# Mutating a minibinder against an Aeromonas ABC transporter substrate-binding protein

The binder covers an exposed strand edge and the neighbouring helices of an ABC transporter substrate-binding protein from Aeromonas, a largely nonpolar surface bordered by charged residues. The 64-residue starting design pairs its first strand with that edge and lays its helix against a target helix.

Target sequence: RSAQARMLGPVERLGIPVFYSEPTDFASLATEMRSLGHLLGLTPRADEQARAYLTRLDALAARYGEPKPLSVFYQLWYPPLTSVNNSTWPGQAITLCGGRNIMATTGAAYPQVGLEQVIKANPGLILAGGQDPSVLDHWRQWPMLDAVKHQRLALINADELHRFTPRALNAVEQICEAIEDAHTGQGAD

Starting binder: MTPEEYLERFLRKLLREGYRVVHVLRGEDELYVAASDEDDAVMYEFDPDDPSFDPYEYFSSSSQ

Predicted structure:
Amino acid sequence: RSAQARMLGPVERLGIPVFYSEPTDFASLATEMRSLGHLLGLTPRADEQARAYLTRLDALAARYGEPKPLSVFYQLWYPPLTSVNNSTWPGQAITLCGGRNIMATTGAAYPQVGLEQVIKANPGLILAGGQDPSVLDHWRQWPMLDAVKHQRLALINADELHRFTPRALNAVEQICEAIEDAHTGQGAD
Amino acid sequence: MTPEEYLERFLRKLLREGYRVVHVLRGEDELYVAASDEDDAVMYEFDPDDPSFDPYEYFSSSSQ
Repeated sequence: RSAQARMLGPVERLGIPVFYSEPTDFASLATEMRSLGHLLGLTPRADEQARAYLTRLDALAARYGEPKPLSVFYQLWYPPLTSVNNSTWPGQAITLCGGRNIMATTGAAYPQVGLEQVIKANPGLILAGGQDPSVLDHWRQWPMLDAVKHQRLALINADELHRFTPRALNAVEQICEAIEDAHTGQGAD
Repeated sequence: MTPEEYLERFLRKLLREGYRVVHVLRGEDELYVAASDEDDAVMYEFDPDDPSFDPYEYFSSSSQ
């Protein structure tokens, strides 16, 4: 918005190219890497990095991508309780890892959600981003939830997951591991 | 000095030092300056509304 508009004057006066970055999914980020690298004069390096990124993305999908009967709630923020739909990186990561985001089809990318709605949906796994595990403690008031009964409340180090960057695959792997662990535990129950 | 003046000085410094420079806009509110030399590129996040903003702090950073 205004920050982007305010800052264009110097850029235009100096003749500096402007690149508009709008990756819509993990795969399209590779196209962005190549395009930006071409603008920066680093075509061989950008191509190599994009191939490595796609190879890792494909490996994660191959290892973890089989659909699982595991519903997932991603807590973006609390309070107020806020989640993500499948237009967002965390929603897409849950799907890539074979889980089902209970908020997948909401019209808002970052919906506010009622606690009763989540309790009724009874997700098998609850995820939150960040470094402070206490953000998940409020869920323990609801011991009937499958995620709580089986201790499937997990933190994801997601500093980059909310932005479409190549480092997001580290967070995707963490999500995949949490989903795999929760799914394997379902079989042991 | 305004954030616009800081950005212009930063961009001029990069150009004088021989870097290729691309300004990156992401979404509705993210700004970055991407700069490359012969071998490496680095991306500097640029938040002009952050009261602690200091573009020169990023000059000492390098990409791996």

All structures and effects on binding described here are computational predictions, not measurements. Each variant is made from the best design so far and compared with it.

## 1. Leu25 to Tyr

Mutating Leu25 to Tyr in the binder's first strand is predicted to destabilize the complex severely. Leucine rests against target Gln4, Val18 and Tyr20; tyrosine also reaches Leu8 and hydrogen-bonds to the Gln4 backbone. However, binder Leu11 and Glu30 lose contacts, suggesting that the larger ring unsettles the surrounding fit.

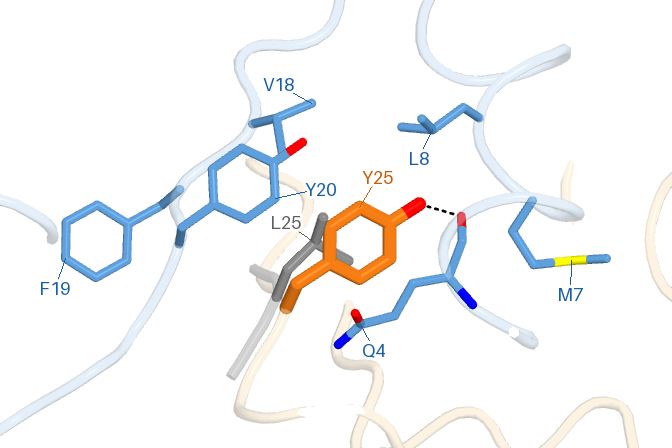
Leu25 to Tyr, with the old side chain gray, the new one orange, and target residues including Gln4, Leu8 and Tyr20 blue. The close-ups each come from a single predicted structure, whose polar contacts are dashed; the description keeps to bonds found in a majority of the models.

## 2. Ala35 to Leu

Ala35 to Leu, in the second strand, underperforms in silico. Both side chains only graze target Leu40, while binder Ala34 loses that residue and binder Leu31 loses target Met7. The added bulk appears to disturb existing packing without supplying its own.

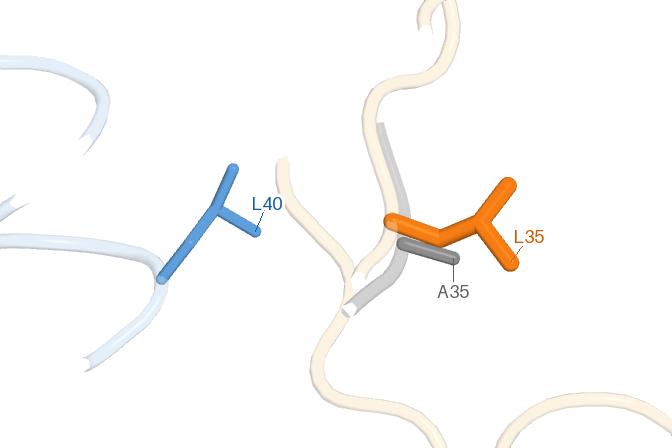
Ala35 to Leu beside target Leu40.

## 3. His23 to Trp and Leu25 to Val

Together, His23 to Trp and Leu25 to Val are predicted to stabilize the complex, and both are carried forward. Histidine packs against target Val11, whereas the broader tryptophan also covers Met7 and Val18. Valine, well suited to strands, gives up target Val18 but keeps Gln4 and Tyr20. Backbone pairing persists at both positions. The two may share this nonpolar surface more effectively, but neither can be credited alone.

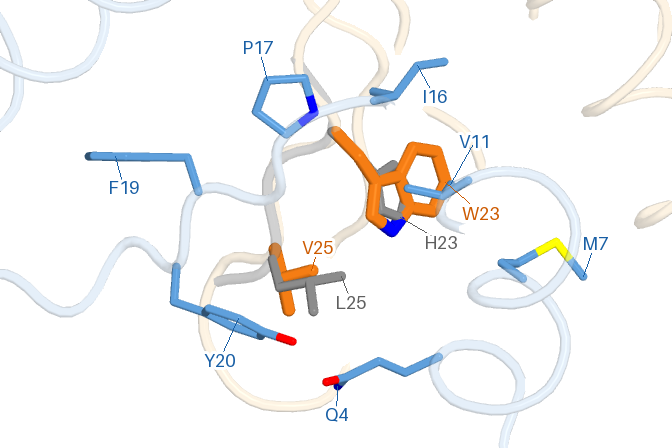
His23 to Trp and Leu25 to Val, with target Gln4, Met7, Val11 and Tyr20.

## 4. Ala41 to Phe

In the third strand, Ala41 to Phe is predicted to be harmless but no help, and is not kept. Phenylalanine settles against target Leu40 and Leu42, which alanine scarcely reaches. Binder Arg26 meanwhile loses a hydrogen bond to the target Phe164 backbone, possibly offsetting the new packing.

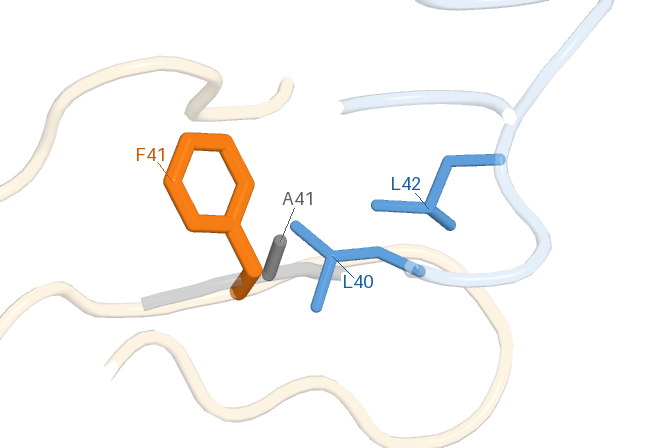
Ala41 to Phe beside target Leu40 and Leu42.

## 5. Leu11 to Val

Shortening Leu11 to Val in the helix leaves predicted stability about the same, so leucine stays. Valine loses target Val11 but retains Leu14 and Ile16, which seems to be enough nonpolar contact here.

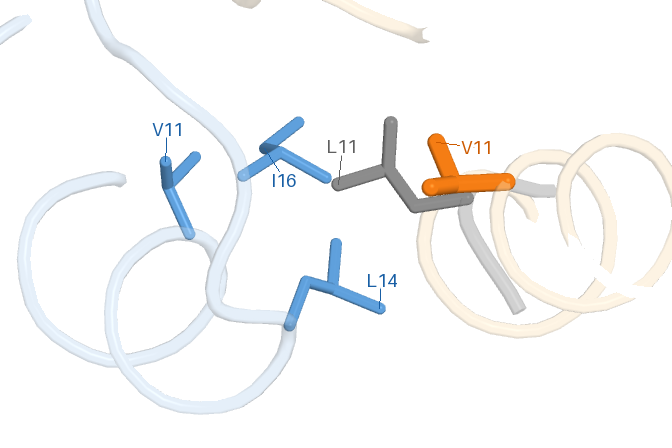
Leu11 to Val among target Val11, Leu14 and Ile16.

## 6. Arg26 to His

Arg26 to His, at the end of the first strand, is neutral in silico and is not adopted. Histidine keeps arginine's contacts with target Ser21 and exchanges a hydrogen bond to the Phe164 backbone for one to the Ser21 backbone, apparently an even trade.

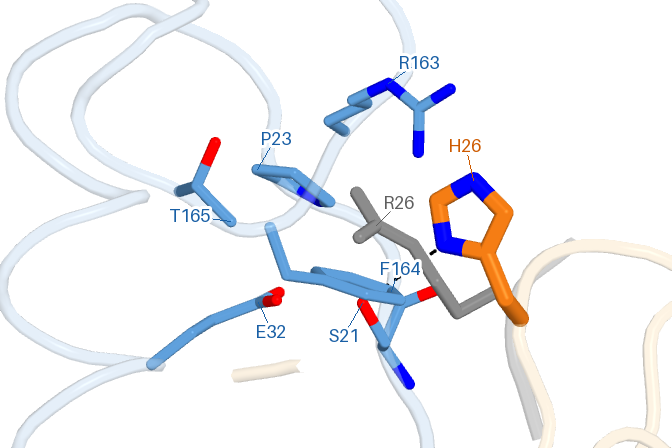
Arg26 to His near target Ser21, Glu32 and Phe164.

## 7. Glu38 to Gly

The loop mutation Glu38 to Gly is predicted to be helpful and joins the best design so far. Glutamate has no lasting target contact, and glycine merely brushes target Leu42. Elsewhere, binder Asp54 gains a salt bridge to target Arg163, and binder Tyr56 and Pro3 gain packing against Arg163 and Met7, respectively. Glycine's backbone freedom may let the binder settle differently.

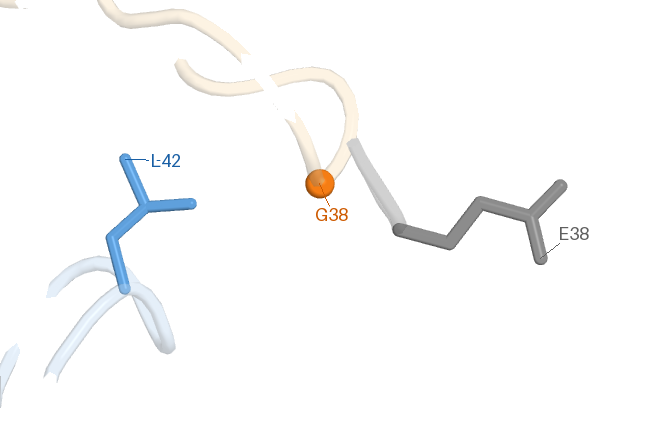
Glu38 to Gly near target Leu42.

## 8. Glu8 to Ser

Changing Glu8 to Ser in the helix is predicted to be harmful. Glutamate lies against target Pro10 and forms a salt bridge with Arg13; the short, uncharged serine makes only glancing contact. Losing that charge pair plausibly contributes, although the bridge from binder Asp54 to target Arg163 also disappears.

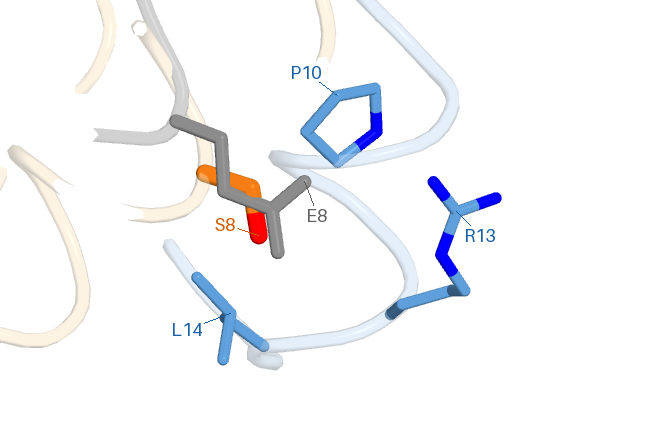
Glu8 to Ser with target Pro10, Arg13 and Leu14.

## 9. Tyr58 to Val

Tyr58 to Val, in the binder's tail, performs about equally in silico and is set aside. The ring's packing against target Leu36, Phe164 and Thr165 gives way to a backbone hydrogen bond with Gln49. Binder Phe59 now meets target Leu36, which may compensate.

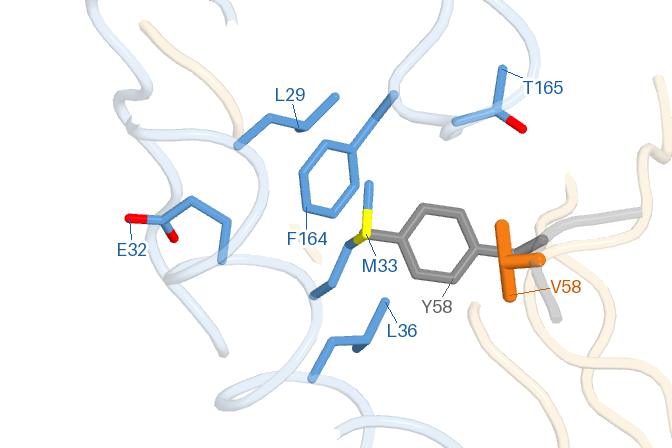
Tyr58 to Val near target Leu36, Phe164 and Thr165.

## 10. Arg12 to Gln and Glu30 to Ile

Combining Arg12 to Gln in the helix with Glu30 to Ile in the second strand is predicted to make little difference, and neither is retained. Glutamine touches target Leu14 as arginine does. Glu30 only skims target Phe164 and isoleucine finds no consistent partner, so little changes at either site.

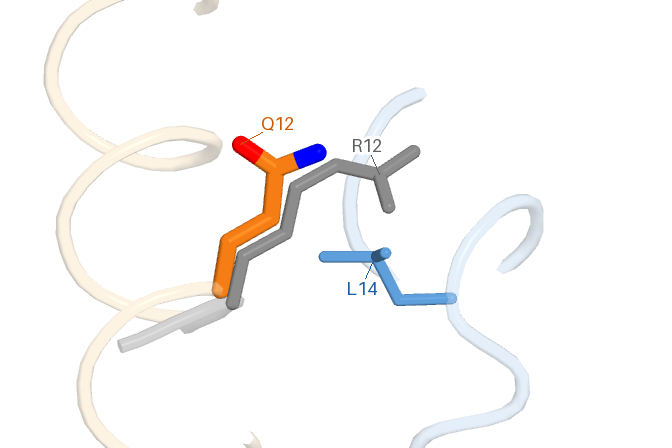
Arg12 to Gln beside target Leu14.

## 11. Glu4 to Gly

Glu4 to Gly, early in the helix, is predicted to destabilize the complex. Glutamate packs against target Arg6, Met7 and Pro10 and pairs its charge with Arg6. Glycine surrenders nearly all of this and may also weaken the helix.

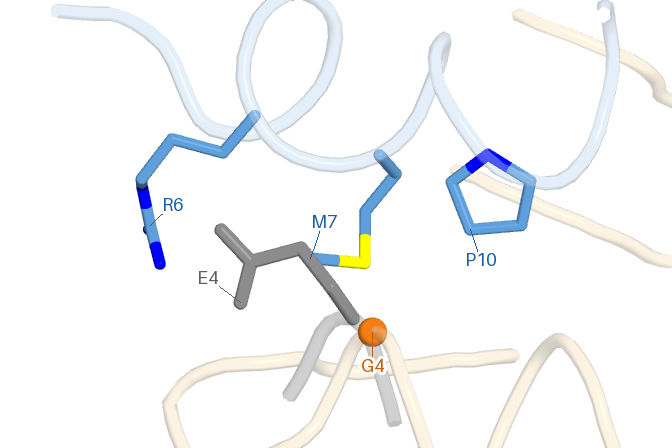
Glu4 to Gly with target Arg6, Met7 and Pro10.

## 12. Glu8 to Asp

The Glu8 to Asp variant outperforms the best design so far in silico and replaces it. Unlike serine, aspartate preserves both the packing against target Pro10 and the salt bridge with Arg13, supporting a role for negative charge. Those unchanged contacts do not explain the gain, though new hydrogen bonds from binder Arg26 and Gly27 to the target backbone may contribute.

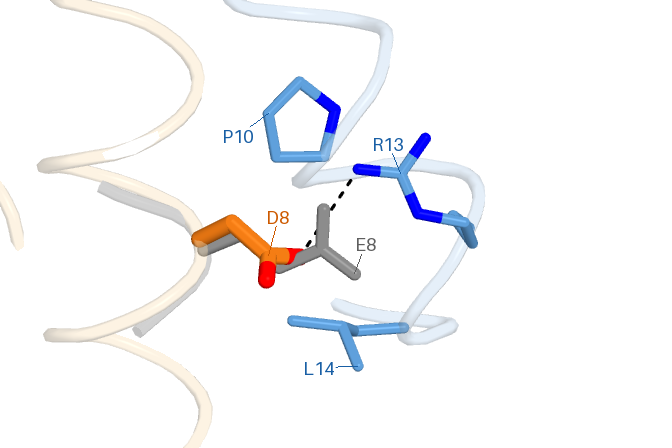
Glu8 to Asp with target Pro10, Arg13 and Leu14.

## 13. Phe46 to Met

Phe46 to Met, in the third strand, is predicted to be very harmful. Phenylalanine rests on target Met7, whereas flexible methionine holds no steady contact. Salt bridges to target Glu32 and Arg163 also vanish, suggesting that the ring helps position the wider binder sheet.

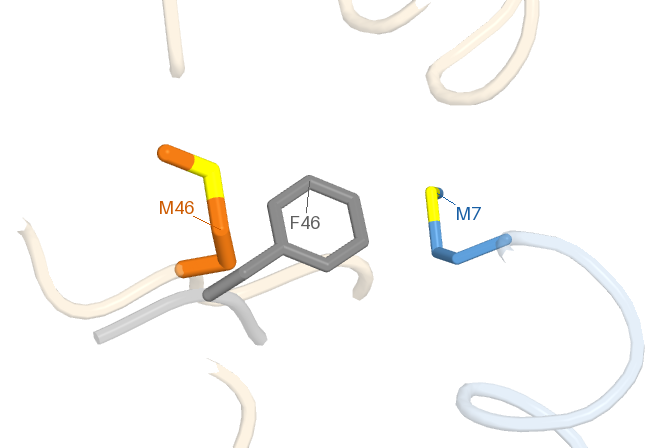
Phe46 to Met near target Met7.

## 14. Glu4 to His and Glu57 to Leu

Glu4 to His with Glu57 to Leu is predicted to be harmless, without benefit, and is not carried forward. Histidine loses the salt bridge to target Arg6 but, unlike glycine, still covers Met7 and Pro10. In the fourth strand, leucine keeps the backbone hydrogen bond to target Arg167. Packing may matter more than charge at position 4, although the paired mutation leaves this uncertain.

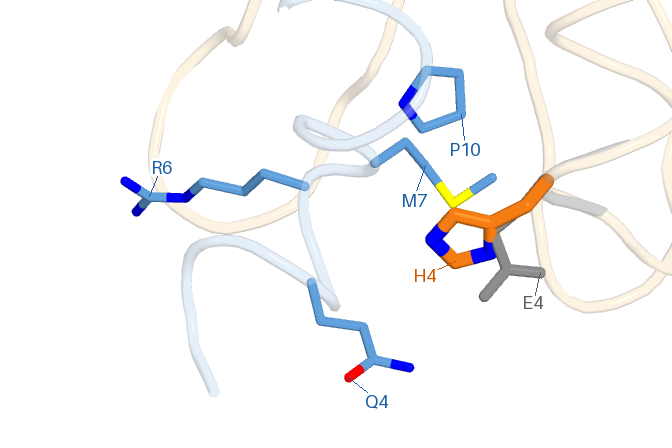
Glu4 to His with target Gln4, Arg6, Met7 and Pro10.

## 15. Phe46 to Tyr

Phe46 to Tyr underperforms by a wide margin in silico. The ring still meets target Met7, so that contact cannot explain the result. Binder Gly27, Ala34 and Asp54 lose contacts with target Ser21, Leu36 and Arg163, respectively. Taken with the methionine variant, this suggests a site suited to a rigid ring without a polar hydroxyl.

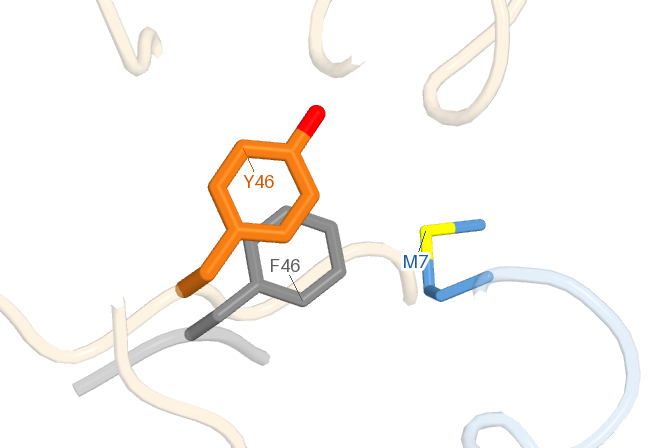
Phe46 to Tyr near target Met7.

## What the target favors

The best design overall is variant 12, which carries Glu8 to Asp, His23 to Trp, Leu25 to Val and Glu38 to Gly. It far outperforms the start in silico, and its interface is predicted with confidence.

Final binder: MTPEEYLDRFLRKLLREGYRVVWVVRGEDELYVAASDGDDAVMYEFDPDDPSFDPYEYFSSSSQ

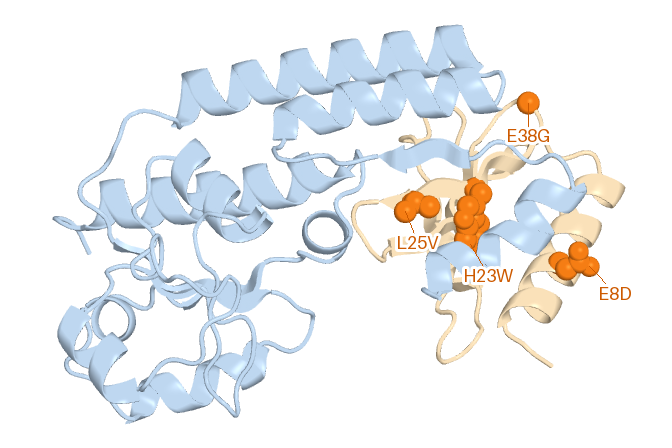
The final complex, with the target pale blue, the binder pale orange and side chains that differ from the start as orange spheres.

The predictions favor a binder strand paired with target Pro17, Phe19 and Ser21, carrying a large aromatic at position 23 together with a compact nonpolar residue at 25. In the binder helix, they favor an acid at 8, preferably aspartate, facing target Arg13, a side chain at 4 that covers target Met7 and Pro10, and an aliphatic residue at 11. Phenylalanine is preferred at binder position 46 and glycine at 38, while 12, 26, 30, 41, 57 and 58 tolerate the mutations tried. The changes to avoid, by these predictions, are tyrosine at 25, leucine at 35, glycine at 4, serine at 8, and methionine or tyrosine at 46.